# A minibinder against a bacterial carrier domain-containing protein

Target sequence: MIPGDQQILEQVQKIIAEVLRIPQDQVTPDSQLGEDLGGESLDFVDLQFGLETDYGVEFYQGGTLDKLAEVLAPQKLEENELLSSLGAAILQARMPEVDPARLQQGQPAAGIESFYTPRTWVRVIKEILSARPRACPKCGSDQLKVVRPSVLLCQACRNEVNCPTGEECLEAWAKNIAGALQGSHKT

Starting binder, 68 residues: SEEAAQNRLDEALPYIKASETEEELDIGEETLIELSFIARDNGYDHLLKDVMKVRDILKEKRAEVRAQ

Here is the predicted structure of the unmutated complex.
């Protein structure tokens, strides 16, 4: 069962507040972790580890742009530490919570995570949870319980089910979007 | 090993305390990030808590550097 958007949002806001040691009511759904709240790289890591524990998921290591560049190689998402045209387009598609004016060709490529908001994490967490099987592939039981990050245990037959990680979800998303973007630009 | 990772953390602390530039603090932060993943991946919960304590020291030092 996937938690509702509001339930996830409140948990994300709570963990951000705990990591940054600020009152939770100062964390709005649109508060940018770095730009608005002063979060730094290790705060981002701490926050994501807490969410991984809470939801039994795995996020990807490193920055979103770096992971997209790995998937889309040899295409370049940045030039001289600035966003390329493709980098801007794919980040705008990946991060609908961020003002697209901040994700334009020629903008700094570093520090994209500073624009992440609680809504960003809600979307990413739901993406990962939505990719999970609803029933045990071995016996068909719907009695599945998280036993460690990205692993469900069937309560009926004890089969362990490996689930997509955040990195795998991002990779699948990137491959699908890259085809659409390249086709659009060439036609 | 946990002991080896703890020793790396113990060595990073004086480096961070002696840092005087943003670039030196960035190097220290990269070390802390690496150790945090080592701790998470291996279940070294005590180490992870200690890494986050050193992060607090790094944040204080960065604020001092930026105030100059």
């Amino acid at each position: 069962m996937i938690p509702g958007d509001q339930q996830i949002l409140e948990q994300v806001q709570k963990i951000i507040a705990e990591v940054l040691r600020i009152p939770q009511d100062q964390v709005t759904p649109d508060s940018q972790l770095g730009e608005d709240l002063g979060g730094e790289s290790l705060d981002f890591v701490d926050l994501q580890f807490g969410l991984e524990t809470d939801y039994g998921v795995e996020f990807y290591q490193g920055g979103t742009l770096d992971k997209l560049a790995e998937v889309l190689a040899p295409q370049k998402l940045e030039e001289n530490e600035l966003l390329s045209s493709l980098g801007a387009a794919i980040l705008q598609a990946r991060m609908p919570e961020v003002d697209p004016a901040r994700l334009q060709q020629g903008q700094p490529a570093a520090g994209i995570e500073s624009f992440y908001t609680p809504r960003t994490w809600v979307r990413v967490i739901k993406e990962i949870l939505s990719a999970r099987p609803r029933a045990c592939p071995k016996c068909g039981s719907d009695q599945l319980k998280v036993v460690r990050p990205s692993v469900l245990l069937c309560q009926a037959c004890r089969n362990e089910v490996n689930c997509p990680t955040g990195e795998e979800c991002l990779e699948a998303w990137a491959k699908n979007i890259a085809g659409a973007l390249q086709g659009s630009h060439k036609t | 090993s946990e002991e080896a990772a703890q020793n790396r953390l113990d060595e990073a602390l004086p480096y961070i305390k002696a840092s005087e530039t943003e670039e030196e603090l960035d190097i220290g932060e990269e070390t802390l990030i690496e150790l945090s993943f080592i701790a998470r991946d291996n279940g070294y919960d005590h180490l992870l808590k200690d890494v986050m304590k050193v992060r607090d020291i790094l944040k204080e030092k960065r604020a001092e550097v930026r105030a100059q």

The site on this carrier domain-containing protein combined a hydrophobic patch (Leu42, Val45, Phe49) with acidic residues (Glu40, Asp43, Asp46, Glu52), along with Arg21 and Gln61 from its loops. The binder met it with helices 2 and 3. Every structure and binding effect described here is a computational prediction rather than a measurement.

## The Arg21 edge and the hydrophobic patch

Round 1 introduced D56Y, and predicted affinity was essentially unchanged. Binder Asp56, on helix 3, had formed a salt bridge with target Arg21. Tyrosine instead lay against that arginine and hydrogen-bonded to the backbone of target Val19, apparently an even trade. The starting design remained the current lead.

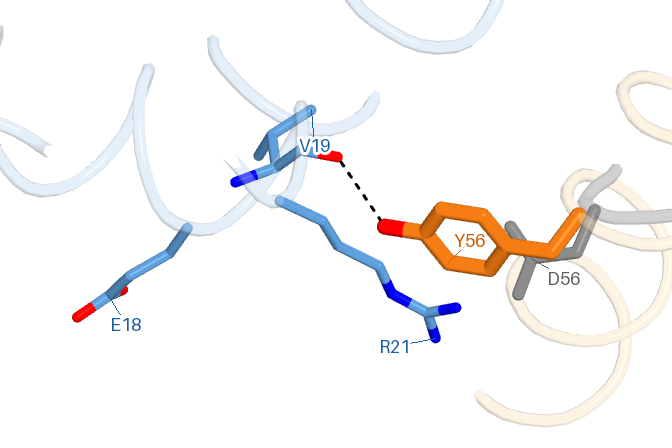
D56Y beside target Glu18, Val19 and Arg21, with the old side chain gray, the new one orange and target residues blue. Only one of the repeated predictions is pictured each time, with dashes for its possible hydrogen bonds; the description keeps to bonds found in a majority of the models.

With F37S in round 2, predicted affinity fell sharply. Binder Phe37, on helix 2, had rested against target Val45, Phe49 and Gln61, and the serine variant could not be placed with confidence. A small polar side chain presumably left too much of that surface uncovered.

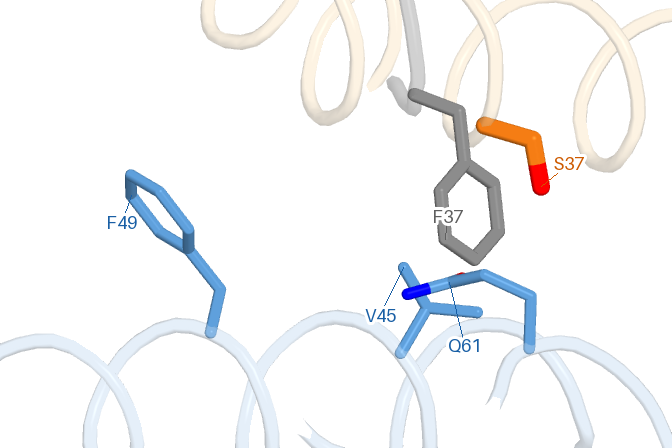
F37S with target Val45, Phe49 and Gln61.

L32V, in round 3, made little predicted difference and was not kept. Binder Leu32, on helix 2, had touched target Leu42, whereas the shorter valine made no lasting contact. The binder shifted, bringing its Glu29 against Leu42 and its Arg40 into a salt bridge with target Glu58, which may have offset the loss.

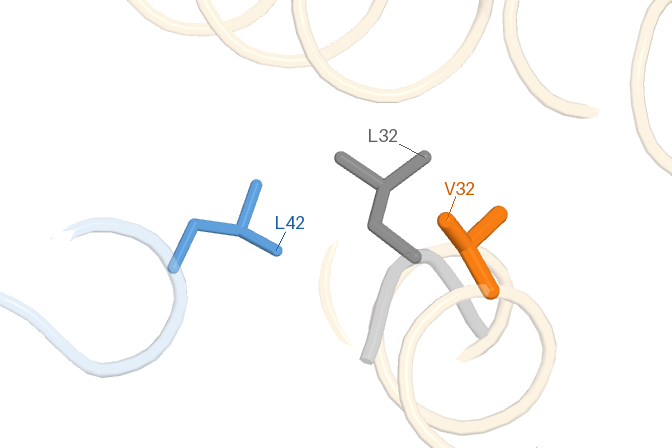
L32V with target Leu42.

Round 4 tried K59W, which was expected to hurt binding severely. The salt bridge from binder Lys59, on helix 3, to target Asp43 was no longer possible, and no reliable pose emerged. A bulky, neutral ring was probably a poor partner for this acidic spot.

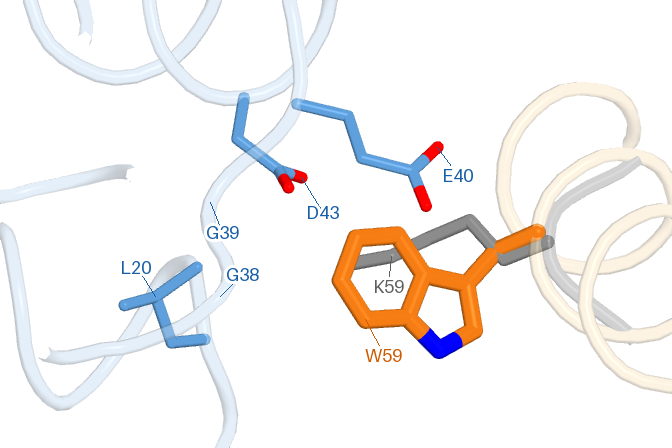
K59W, laid onto the earlier design's pose, with target Leu20, Glu40 and Asp43.

In round 5, F37Y increased predicted affinity and became the current lead. Tyrosine met the same target residues as phenylalanine: Val45, Phe49 and Gln61. Its hydroxyl may have suited the polar rim of the patch, but the contacts did not explain the gain.

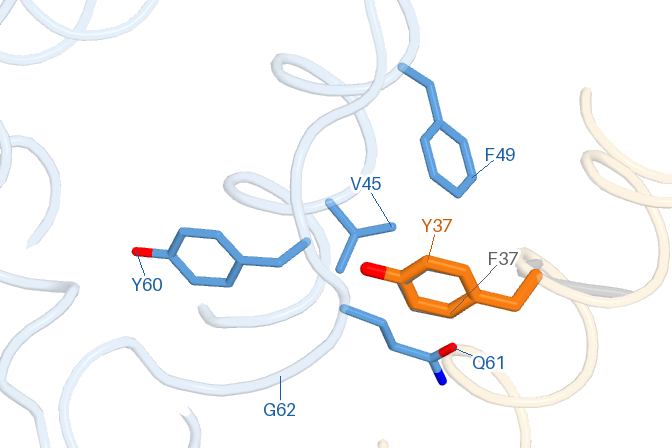
F37Y with target Val45, Phe49, Tyr60, Gln61 and Gly62.

## Around target Glu40, Ser41 and Leu42

Round 6 combined E29N/D56Q, and predicted affinity dropped steeply. In the current lead, binder Glu29 on helix 2 sat near the like-charged target Glu40 but accepted hydrogen bonds from the backbone of Ser41 and Leu42. Asparagine kept a hydrogen bond to Ser41 and touched Leu42, without that backbone pair. Binder Gln56 only grazed target Arg21. Either substitution could have contributed, although round 1 had shown that the Arg21 salt bridge was replaceable.

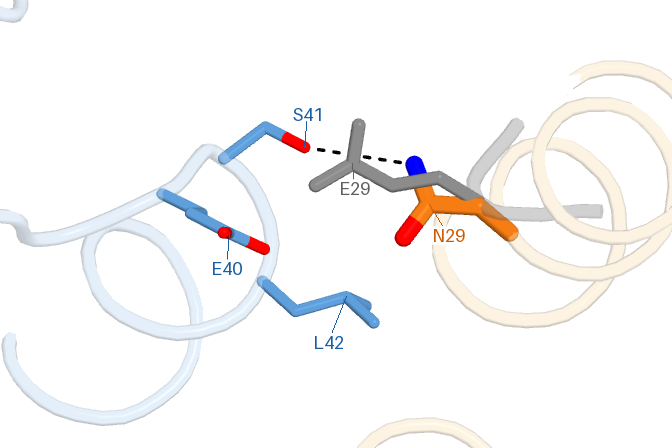
E29N with target Glu40, Ser41 and Leu42.

K59A, in round 7, brought a large decrease in predicted affinity. Binder Lys59 had lain against target Glu40 and paired with Asp43; alanine held on to neither, and binder Glu29 also lost its backbone hydrogen bonds. With both a large and a small neutral residue faring badly, the likely requirement was lysine's charge and reach.

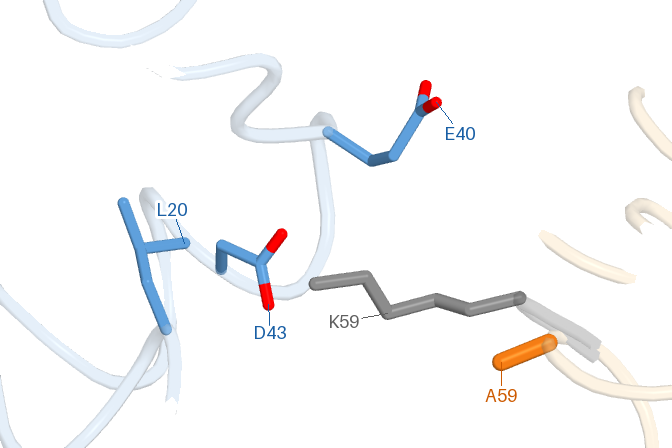
K59A with target Leu20, Glu40 and Asp43.

The round 8 pair, Y37R/R55K, was expected to hurt. Binder Arg37 made no persistent contact where tyrosine had covered the patch. On helix 3, Lys55 preserved the old arginine's salt bridges to target Asp43 and Asp46 and its packing on Leu42. That made the missing ring the likelier cause, though the two were not separated.

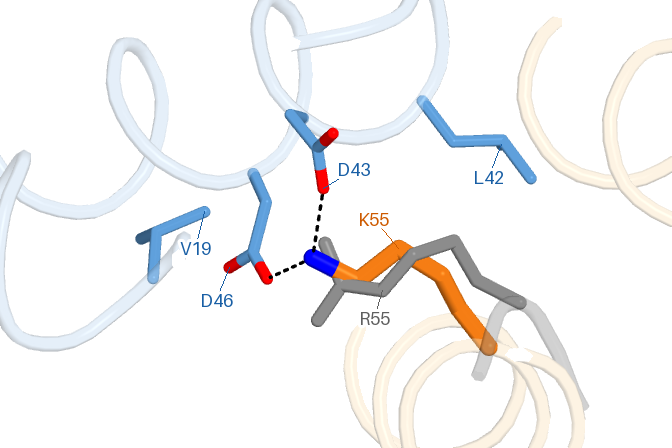
R55K with target Val19, Leu42, Asp43 and Asp46.

Predicted affinity decreased with E29M/L32Q in round 9. Binder Met29 touched target Leu42 but could not reproduce glutamate's backbone hydrogen bonds, and Gln32 gave up leucine's contact with Leu42. The binder moved and gained salt bridges along helix 3, while its Tyr37 left target Val45 and Gln61 and its Leu48 left Phe49. The extra ion pairs apparently did not make up for these losses.

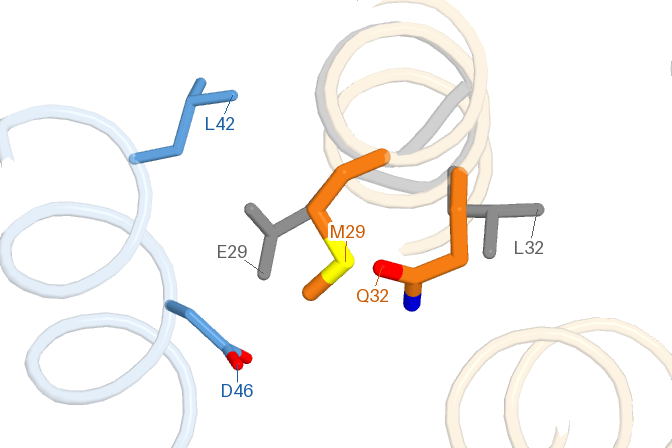
E29M/L32Q with target Leu42 and Asp46, the old binder laid onto the new pose.

## Target Phe49 and the aspartate pair

Round 10 made the substitution S36A, which was expected to help and was carried into the current lead. Both serine and alanine at this helix 2 position touched target Phe49, so the contacts alone gave no reason. Alanine favors helices and avoids placing a hydroxyl against a nonpolar surface, and either effect might have mattered.

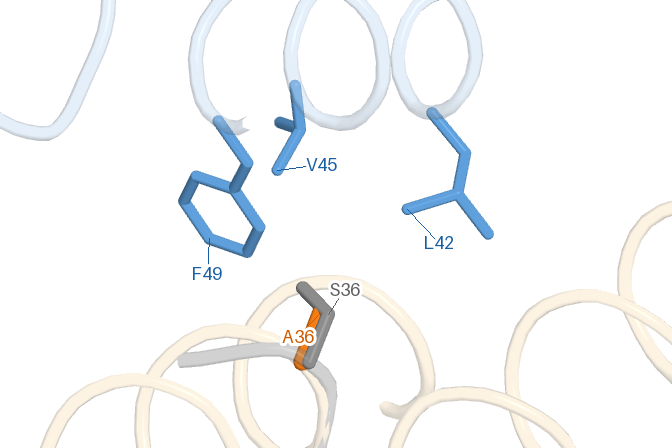
S36A with target Leu42, Val45 and Phe49.

K49A/R55K followed in round 11 and raised predicted affinity, so both substitutions joined the current lead. Binder position 49, on helix 3, had no stable target contact before or after. Binder Lys55 retained the salt bridges to target Asp43 and Asp46, added packing on Asp43, and no longer placed a positive charge close to target Arg21. Relief of that repulsion was plausible, but neither substitution was tested alone.

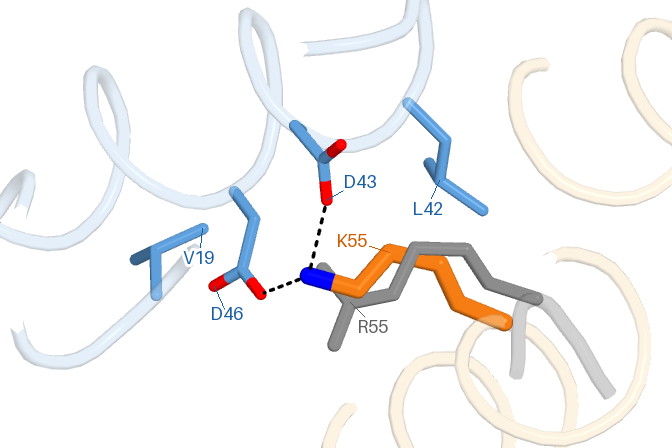
R55K with target Val19, Leu42, Asp43 and Asp46.

K55E, in round 12, lowered predicted affinity. Binder Glu55 still touched target Leu42, but both salt bridges were gone and its carboxylate sat near target Glu40 and Asp43. Repulsion had probably replaced attraction.

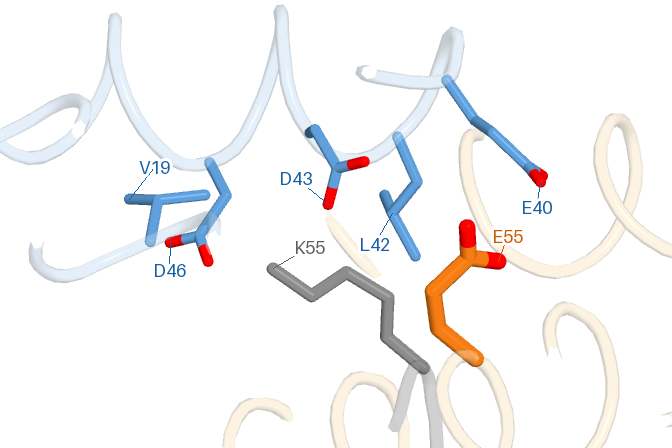
K55E with target Val19, Glu40, Leu42, Asp43 and Asp46.

## The binder's two helices along the target's Ser41 to Glu52 stretch

In round 13, I33P was expected to hurt binding badly. Binder Ile33, on helix 2, had packed against target Ser41, Leu42 and Val45; proline reached only Ser41. Binder Glu29, a turn away, lost several contacts too. Proline lacks the amide hydrogen that a helix normally uses, so distortion may have compounded the lost packing.

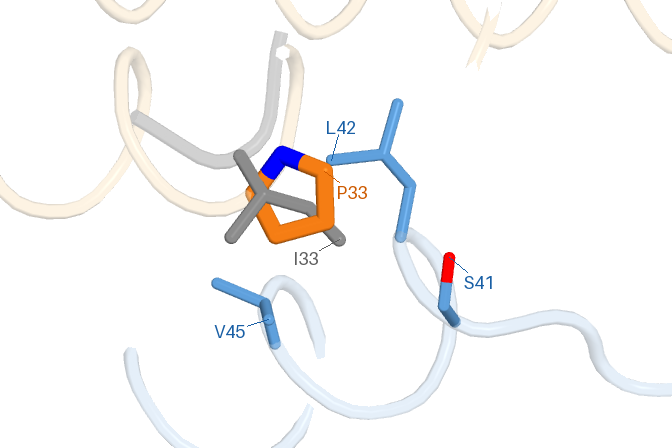
I33P with target Ser41, Leu42 and Val45.

Round 14 paired E29N/I33V, and predicted affinity went down. Valine kept all three target partners of binder Ile33, whereas Asn29 retained only a hydrogen bond to target Ser41. Loss of glutamate's hold on the backbone was the more visible change, although the smaller valine could also have played a part.

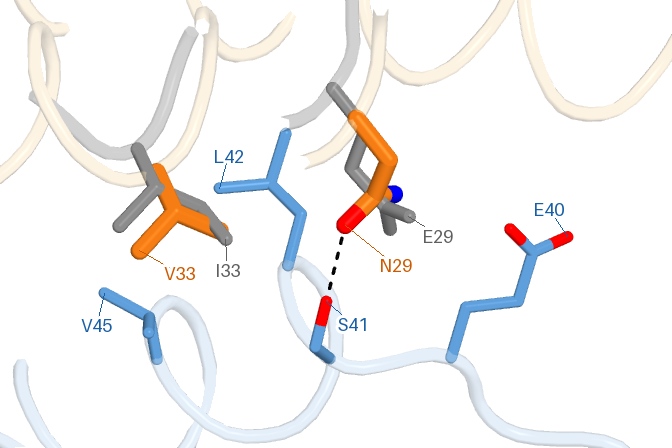
E29N/I33V with target Glu40, Ser41, Leu42 and Val45.

A decrease in predicted affinity followed K55N in round 15. Binder Asn55 stayed against target Leu42 but made neither of lysine's salt bridges to Asp43 and Asp46. Since a neutral residue hurt as well as an acidic one, the positive charge itself seemed valuable.

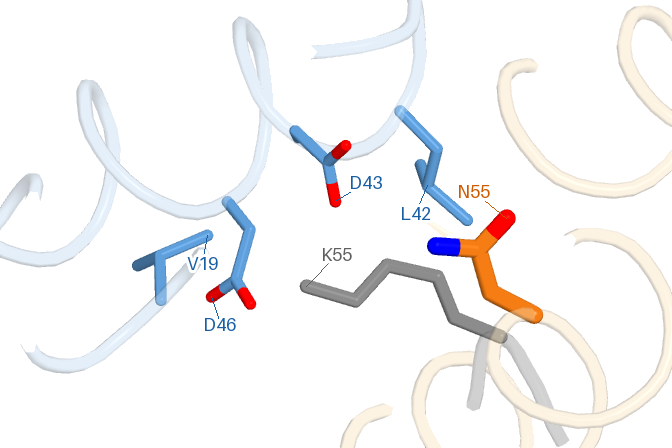
K55N with target Val19, Leu42, Asp43 and Asp46.

R40T, in round 16, cut predicted affinity substantially. Binder Arg40, on helix 2, had lain across target Phe49 and formed a salt bridge with target Glu52. Threonine kept only the Phe49 contact, and binder Met52 lost touch with target Leu42. Arginine's long chain and charged tip apparently suited this boundary between nonpolar and acidic surface.

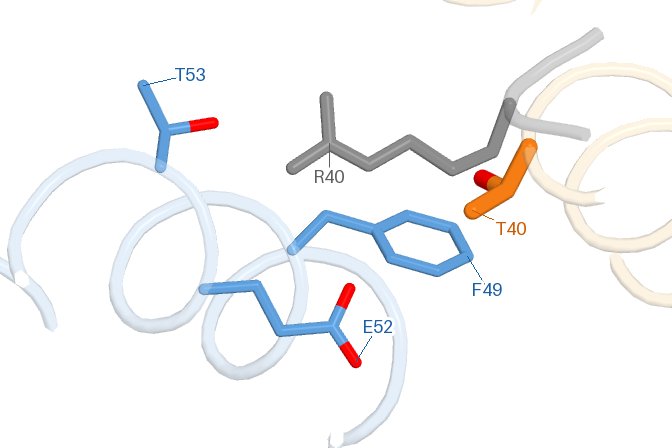
R40T with target Phe49, Glu52 and Thr53.

Round 17 brought A36P/Y37N and a large drop in predicted affinity. Binder Pro36 pressed on target Leu42 and Val45, which alanine had only brushed, but Asn37 scarcely reached the patch that tyrosine had covered. Binder Arg40 switched from target Glu52 to Asp46, and binder Leu32 and Leu48 lost their packing. Helix distortion and the missing ring were both possible causes.

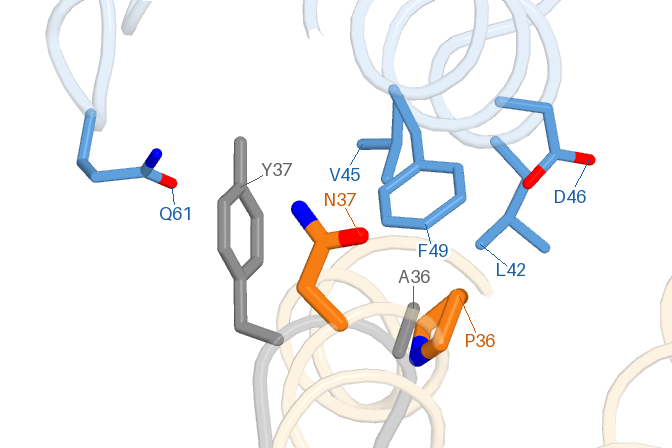
A36P/Y37N with target Leu42, Val45, Asp46, Phe49 and Gln61.

For Y37L/K55R in round 18, the expected harm was large. Binder Leu37 touched target Phe49 and Gln61 but missed Val45. Binder Arg55 kept both aspartate salt bridges while losing lysine's packing on target Asp43. Arginine had served in earlier leads, which pointed toward the leucine without isolating it.

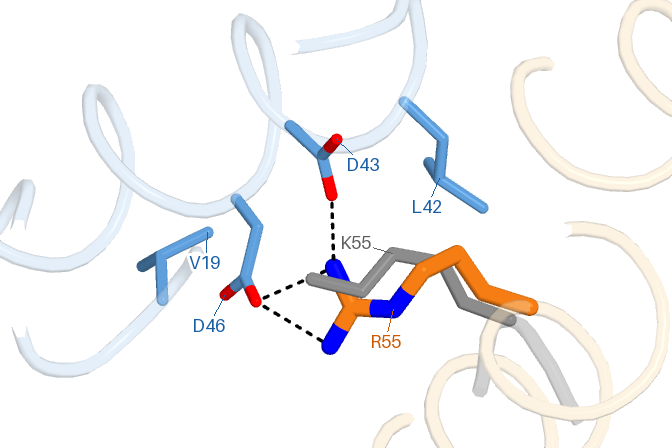
K55R with target Val19, Leu42, Asp43 and Asp46.

## What this target wants from a binder

The best design came from round 11 and carried S36A/F37Y/K49A/R55K. Its predicted affinity was far above the starting binder's, and its interface was modelled with confidence.

Final sequence: SEEAAQNRLDEALPYIKASETEEELDIGEETLIELAYIARDNGYDHLLADVMKVKDILKEKRAEVRAQ

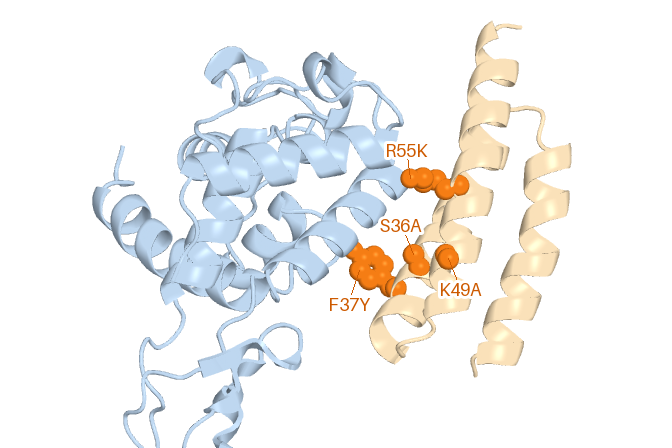
The final complex, with the target pale blue, the binder pale orange and side chains that differ from the start as orange spheres.

Over target Leu42, Val45 and Phe49, the predictions favored an aromatic ring at binder position 37, preferably tyrosine, with alanine at 36 and a branched hydrophobic residue such as isoleucine at 33. Binder Leu48 and Met52 added packing but were never varied. Positions 32 and 56 each tolerated a substitution.

Around that patch, the predictions favored long, positively charged binder side chains: Arg40 for target Glu52, Lys55 for Asp43 and Asp46, and Lys59 for Asp43 and Glu40. They also leaned toward keeping binder Glu29 on the backbone of target Ser41 and Leu42 despite the nearby negative charge, though it was only ever changed alongside another residue. The changes to avoid, by these predictions, were losing the ring at binder position 37, removing the positive charge at 40, 55 or 59, and putting proline into helix 2.